# Tuning a minibinder against a winged helix protein

The target is a winged helix DNA-binding domain-containing protein from Chlorobiaceae.

Target sequence: MSLEPSKDKKDYNHQLLDKVIHARIRFAALAYLMSVPEASFVDIRDSIRATDGNLSIHLRKLEAARYVECMKSFESRKPLTNYRVTSEGREAFARYLRNVEKFCEDMPDLQVQTA

Starting binder: DKAKKILRELRKILEEELDIIVKEYELDNPIFKSTVNVIMEQLKERYKKLKKSKGGKDIKEIKKKLKKKLHKMVEGLSKVLESMFKDDD

The two are predicted to dock like this:
Amino acid sequence: MSLEPSKDKKDYNHQLLDKVIHARIRFAALAYLMSVPEASFVDIRDSIRATDGNLSIHLRKLEAARYVECMKSFESRKPLTNYRVTSEGREAFARYLRNVEKFCEDMPDLQVQTA
Amino acid sequence: DKAKKILRELRKILEEELDIIVKEYELDNPIFKSTVNVIMEQLKERYKKLKKSKGGKDIKEIKKKLKKKLHKMVEGLSKVLESMFKDDD
Repeated sequence: MSLEPSKDKKDYNHQLLDKVIHARIRFAALAYLMSVPEASFVDIRDSIRATDGNLSIHLRKLEAARYVECMKSFESRKPLTNYRVTSEGREAFARYLRNVEKFCEDMPDLQVQTA
Repeated sequence: DKAKKILRELRKILEEELDIIVKEYELDNPIFKSTVNVIMEQLKERYKKLKKSKGGKDIKEIKKKLKKKLHKMVEGLSKVLESMFKDDD
């Protein structure tokens, strides 16, 4: 037997709801970062009212997915760490919102694909 | 310009409804500004499709369909946010 039986179809509805974005802190951080060119950790924390520990973990998850990137620079010769959304992150956020719309379907969208 | 007036009116409704949701979950309104922009881009695309398919002659019907679409999008987002903010024990 050379093939695995679980290779036929995936739950593509599950894949349409991006798990990286489908979380309170990550959604809020990503949405905030899309509204500015870049922001420091403190700016993000204050804007989404998160704790330092929670935000640090979630920013790492966003970085691992390549949705945000961390940039090192200097302010008054001191290291400064800023974050910004990538083009991949922008696309993922737009796709996520498109899929949220489909998540709350009543009857009218079952007739024919309207989008 | 009729298209700009309709989209501006829809944006105001969207901002008011999202502002209620943002305050309920103790998030600042600027956090959802990009969310508003993405949703408005989708409504703008829908407007273009509706105007092309119907010849653009029934602006009132186009506005009605876009308003209905906007409310469904807000309802869906509200349900998703409720799910995210519930305890995940």

All structures and binding effects described here are computed predictions, not measurements.

## Round 1: I31K, S34H, G76V

What happens when three binder positions facing the target take larger side chains?

Result: The trio is predicted to be strongly deleterious. Binder Ile31 originally nestles among target Ala28, Ala31, Tyr32 and Ile48, Ser34 hydrogen-bonds to the target's Ala31 backbone, and Gly76 grazes target Val100 and Cys104. The variant cannot be placed reliably. Charge in a nonpolar patch, or simple crowding, may be responsible.

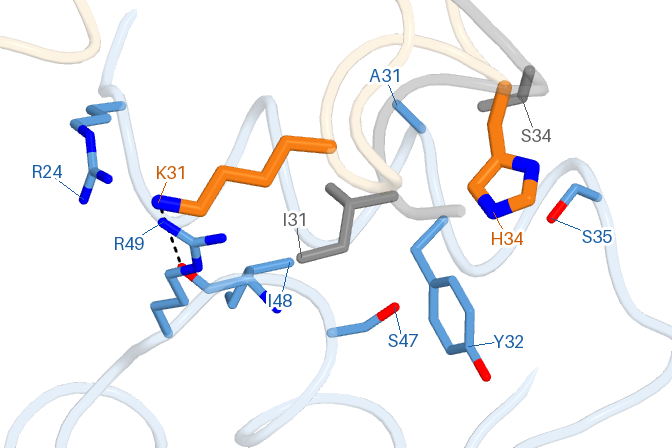
I31K and S34H near target Ala31, Tyr32 and Ile48, with old side chains gray, new ones orange and target residues blue. The close-ups each come from a single predicted structure, whose polar contacts are dashed; the text counts only contacts that most of the models share.

## Round 2: T35Y, V80Y, M84T

Does the interface have room for two tyrosines and a threonine?

Result: This is a far poorer predicted binder, with no dependable binding orientation. In the incumbent, Thr35 brushes target Phe27 and Phe93, Val80 meets target His22 and Val100, and Met84 lies across target His22, Ala23, Arg24 and Phe27. The rings may be too bulky, or threonine too short to replace methionine.

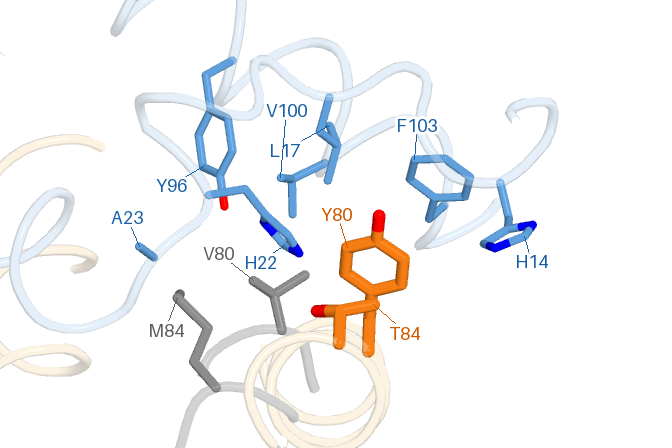
V80Y and M84T near target His22, Ala23 and Val100.

## Round 3: V38E, K72M, V80R

Can two valines take charges while a lysine loses its own?

Result: The combination is predicted to be highly deleterious, and its placement is uncertain. Binder Lys72 has little contact to lose, but Val38 sits against target Phe93, Ala94 and Leu97. Burying charge there, or at Val80, is probably costly.

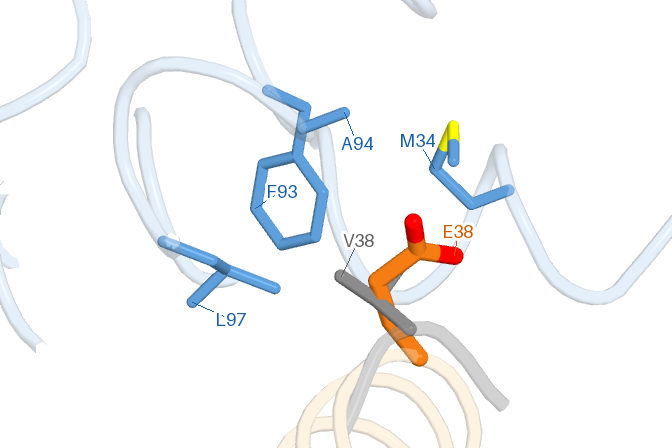
V38E beside target Met34, Phe93, Ala94 and Leu97.

## Round 4: K72R

Does it matter which positive residue occupies binder position 72?

Result: Arginine is predicted to be beneficial, and K72R enters the incumbent. Lysine only skims target Pro108, whereas arginine forms salt bridges with target Glu101 and Glu105. Its broad charged tip likely suits this acidic stretch, although binder Lys69 loses some packing against Glu101.

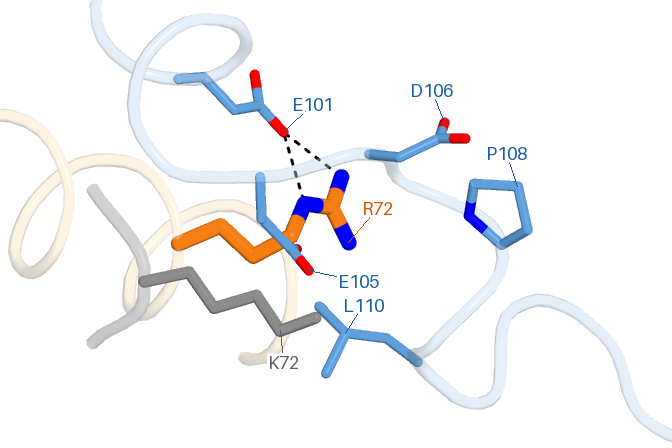
K72R with target Glu101, Glu105 and Pro108.

## Round 5: I31Q, K68E, G76R

How do a glutamine, a charge reversal and an added arginine fare?

Result: Together they make a much poorer predicted binder that finds no reliable position. Binder Lys68 only brushes target Val112, so the other sites are likelier culprits. As in round 1, position 31 turns polar and Gly76 gains bulk, leaving the two explanations entangled.

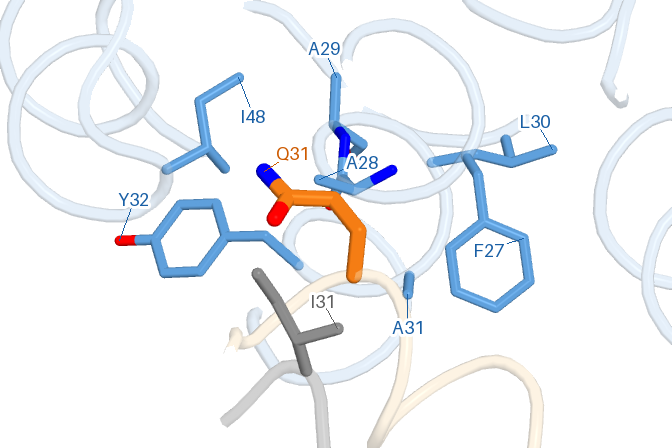
I31Q, overlaid on the incumbent's pose, near target Ala28, Ala31, Tyr32 and Ile48.

## Round 6: D28R, L81I

What about reversing a loop charge and reshaping a leucine?

Result: A large deleterious effect is predicted. Binder Asp28 rests against target Ser47, while Arg28 finds no lasting partner. Position 81 grazes target Phe27 either way. Elsewhere, binder Ser34, Gln42 and Arg72 all lose contacts, suggesting a disturbance well beyond the substituted sites.

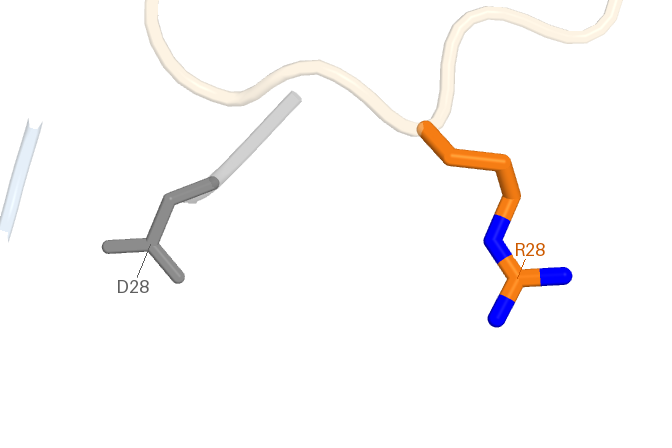
D28R, with the earlier binder overlaid on the new pose and no target residue close enough to draw.

## Round 7: L27Y

Can a binder loop leucine become aromatic?

Result: L27Y alone gives a far poorer predicted binder, which cannot be docked with confidence. Leu27 has no consistent contact with the target, so the contacts do not explain this.

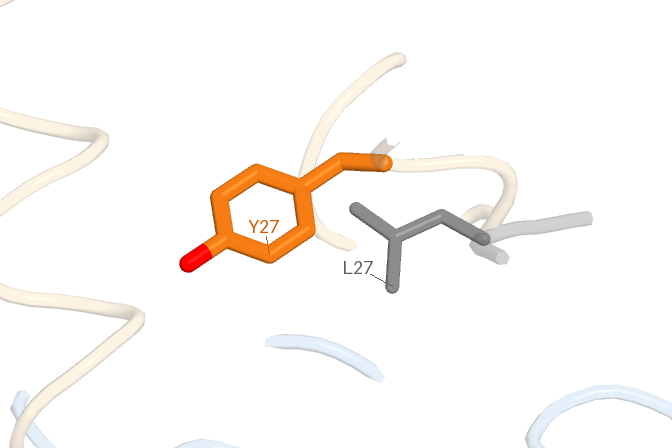
L27Y overlaid on the incumbent's pose, with no target residue within drawing range.

## Round 8: E26G, D28G, D88E

What if two loop acids become glycine and a terminal acid grows longer?

Result: The set is predicted to be beneficial, and all three are kept. The binder gives up Glu26's salt bridge to target Arg49 and Asp28's contact with target Ser47, while Glu88 stays at the fringe of target Arg24. Binder Ser34 trades contacts, and Lys79 and Leu81 settle against target Phe103 and Phe27, respectively. A more flexible loop may let the helices seat better.

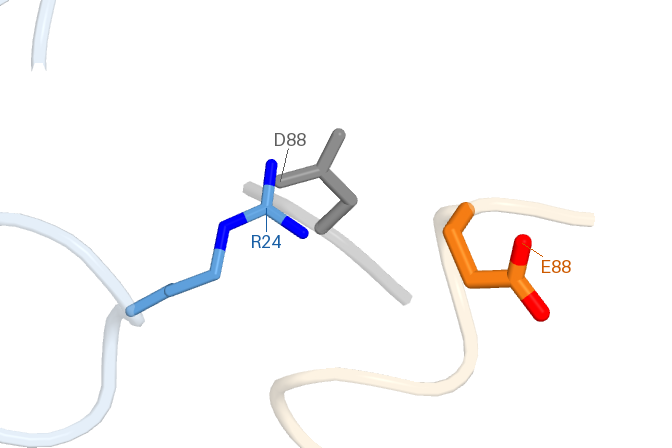
D88E near target Arg24, with the earlier binder overlaid on the new pose.

## Round 9: I31V, T35V

How do two valines suit the binder's third helix?

Result: The pair yields a better predicted binder and joins the incumbent. Val31 keeps target Ala28 and Ala31 but lets go of Tyr32. Val35 fits against target Phe27 and Phe93, a region threonine only skims. Exchanging a hydroxyl for a methyl plausibly suits these rings, though neither substitution is tested alone. Binder Glu88 also gains a salt bridge to target Arg24.

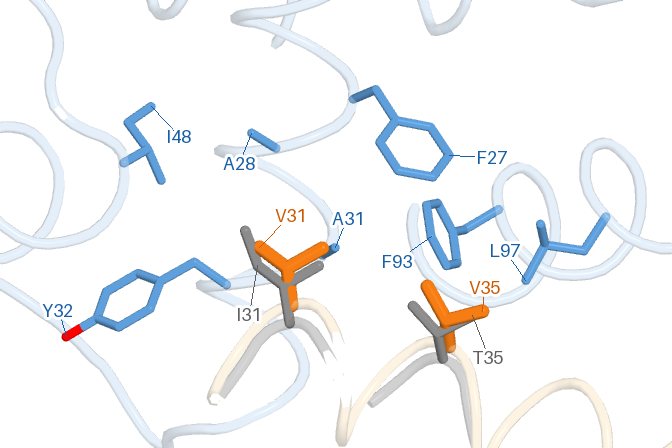
I31V and T35V among target Phe27, Ala28, Ala31 and Phe93.

## Round 10: S34G

What does removing the side chain at binder position 34 do?

Result: The change is predicted to be deleterious. Serine hydrogen-bonds to the backbone of target Ala31 and Ser35, while glycine makes only glancing contact. In this design, a new bond from binder Pro30's backbone to target Ser35 apparently does not compensate.

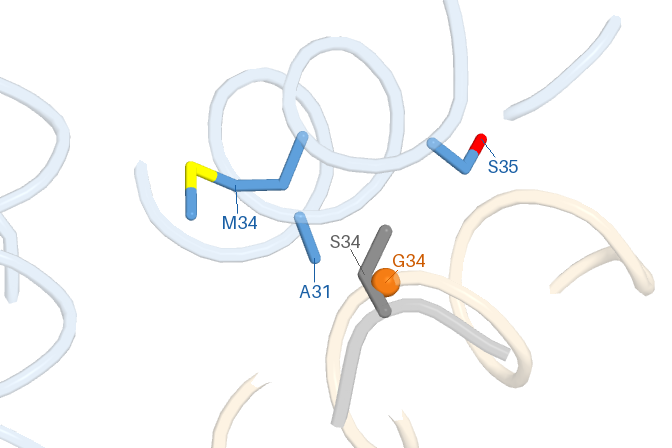
S34G beside target Ala31, Met34 and Ser35.

## Round 11: L27Y, Q42R, H71G

How does the loop tyrosine behave alongside a new arginine and glycine?

Result: Predicted binding is much poorer. Binder Tyr27 now reaches target Arg24, Phe27 and Ala28. Arg42 bridges to target Glu101, but loses glutamine's bond to the target's Ala94 backbone and brings positive charge near target Arg98. That repulsion may contribute, as may a helix-weakening glycine at binder position 71, away from the interface.

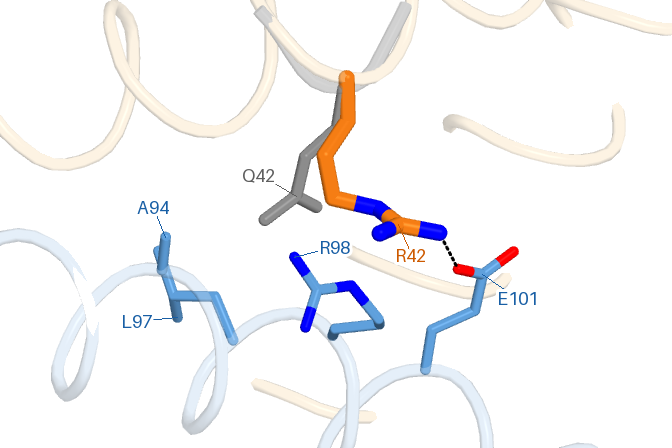
Q42R near target Ala94, Arg98 and Glu101.

## Round 12: E17N

Does a charge on the binder's first helix matter?

Result: E17N is predicted to be neutral and is not adopted. Neither side chain engages the target, although binder Glu88 loses its salt bridge to target Arg24.

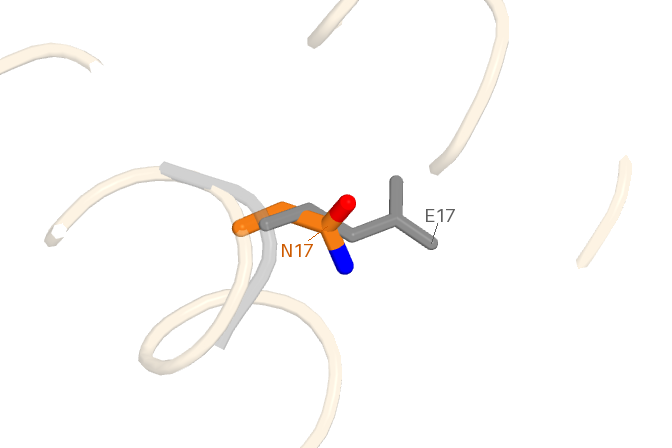
E17N, with no target residue near enough to show.

## Round 13: K69R, K79V

Can two binder lysines give way to arginine and valine?

Result: This variant is a poorer predicted binder. Arg69 preserves the salt bridge to target Glu101. Val79 touches target Leu110 but cannot reproduce lysine's hydrogen bond to the target's Phe103 backbone or its salt bridge to Glu105, making it the likelier cause.

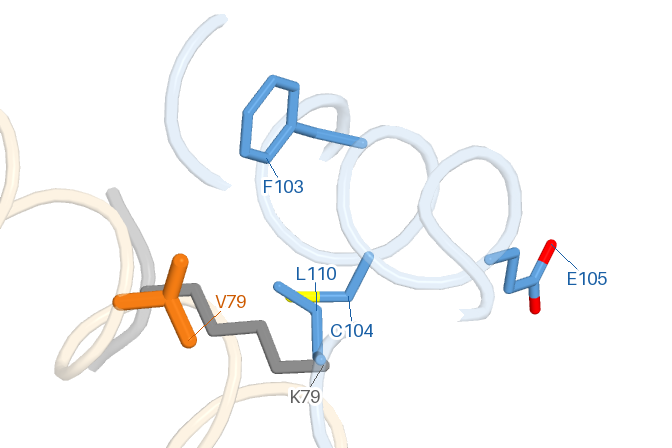
K79V near target Phe103, Glu105 and Leu110.

## Round 14: E17N, L27Y, K69I

What happens when two earlier substitutions accompany an isoleucine at binder position 69?

Result: The predicted effect is neutral, so the incumbent stands. Ile69 loses the salt bridge to target Glu101, but binder Arg46 forms one, perhaps compensating. Binder Asn17 and Tyr27 make no persistent target contact. The cost of L27Y evidently depends on its surroundings.

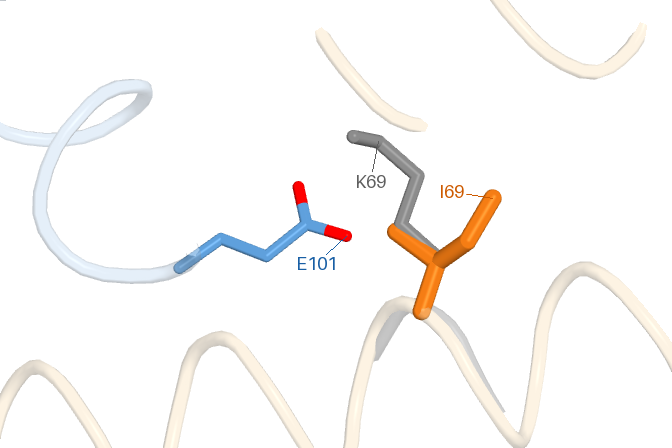
K69I beside target Glu101.

## Round 15: E17N, S34G, S83E

How do E17N and S34G fare with a glutamate on the fourth helix?

Result: The three are predicted to be beneficial and are carried forward. Binder Ser83 just brushes target His22, whereas Glu83 forms a salt bridge with target Lys9. Gly34 again forfeits serine's hydrogen bonds, but binder Glu24 pairs with target Arg24 and binder Tyr25 lies against target Ala28 and Ile48. Since E17N alone is neutral and S34G alone deleterious, S83E probably drives the gain, though it is never isolated.

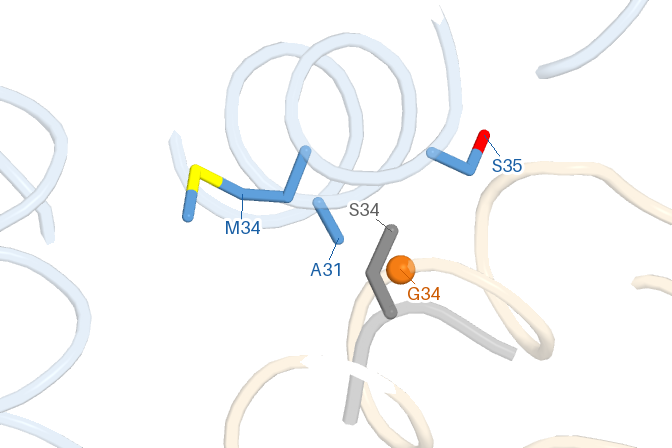
S34G next to target Ala31, Met34 and Ser35.

## Round 16: K67L

Does a leucine at binder position 67 make a difference?

Result: K67L is predicted to be neutral and is left out. Neither residue holds a contact with the target, though binder Arg72 gains one with target Met107.

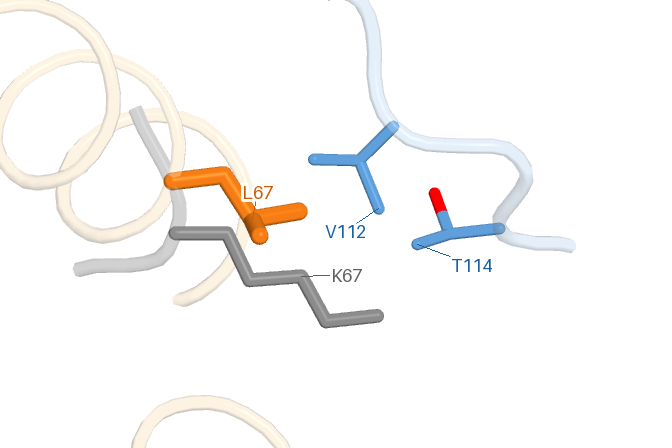
K67L with target Val112 and Thr114.

## What this target wants

The best design comes from round 15 and carries E17N, E26G, D28G, I31V, S34G, T35V, K72R, S83E and D88E. It is a far better predicted binder than the start, with a confidently modelled interface.

Final binder: DKAKKILRELRKILEENLDIIVKEYGLGNPVFKGVVNVIMEQLKERYKKLKKSKGGKDIKEIKKKLKKKLHRMVEGLSKVLEEMFKDED

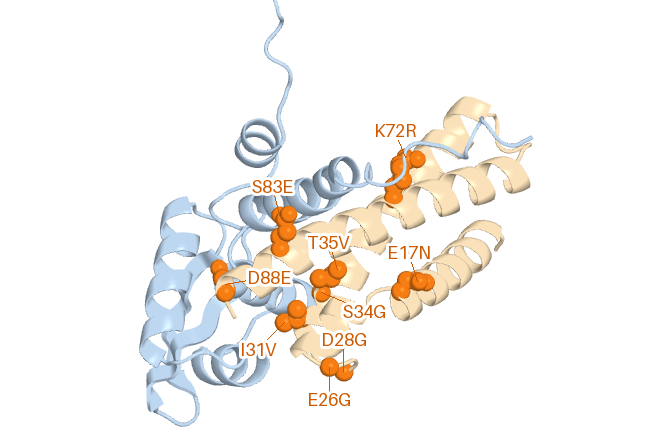
The final complex, with the target pale blue, the binder pale orange and side chains that differ from the start as orange spheres.

The predictions favor a nonpolar core on the binder's third and fourth helices. Compact valines at 31, 35 and 38 cover target Ala28, Phe27 and the Phe93/Leu97 patch, respectively. Binder Leu77, Leu81 and Met84 also surround target Phe27, while binder Val80 meets target Leu17, Val100 and Phe103.

Around that core, they favor complementary charges. Binder Lys69 and Lys79 pair with target Glu101 and Asp106, and binder Glu24 and Glu83 with target Arg24 and Lys9. Arginine is preferred to lysine at binder position 72, where it finally rests on target Cys104. Binder Gln42 offers an uncharged hydrogen-bonding group beside target Arg98.

The predictions argue against polar or charged residues at binder positions 31, 38 and 80, extra bulk at 35, 76 and 80, arginine at 28 or 42, and shortening Lys79 or Met84, although each warning comes from combined substitutions. L27Y and S34G are each deleterious alone and tolerated only in certain combinations.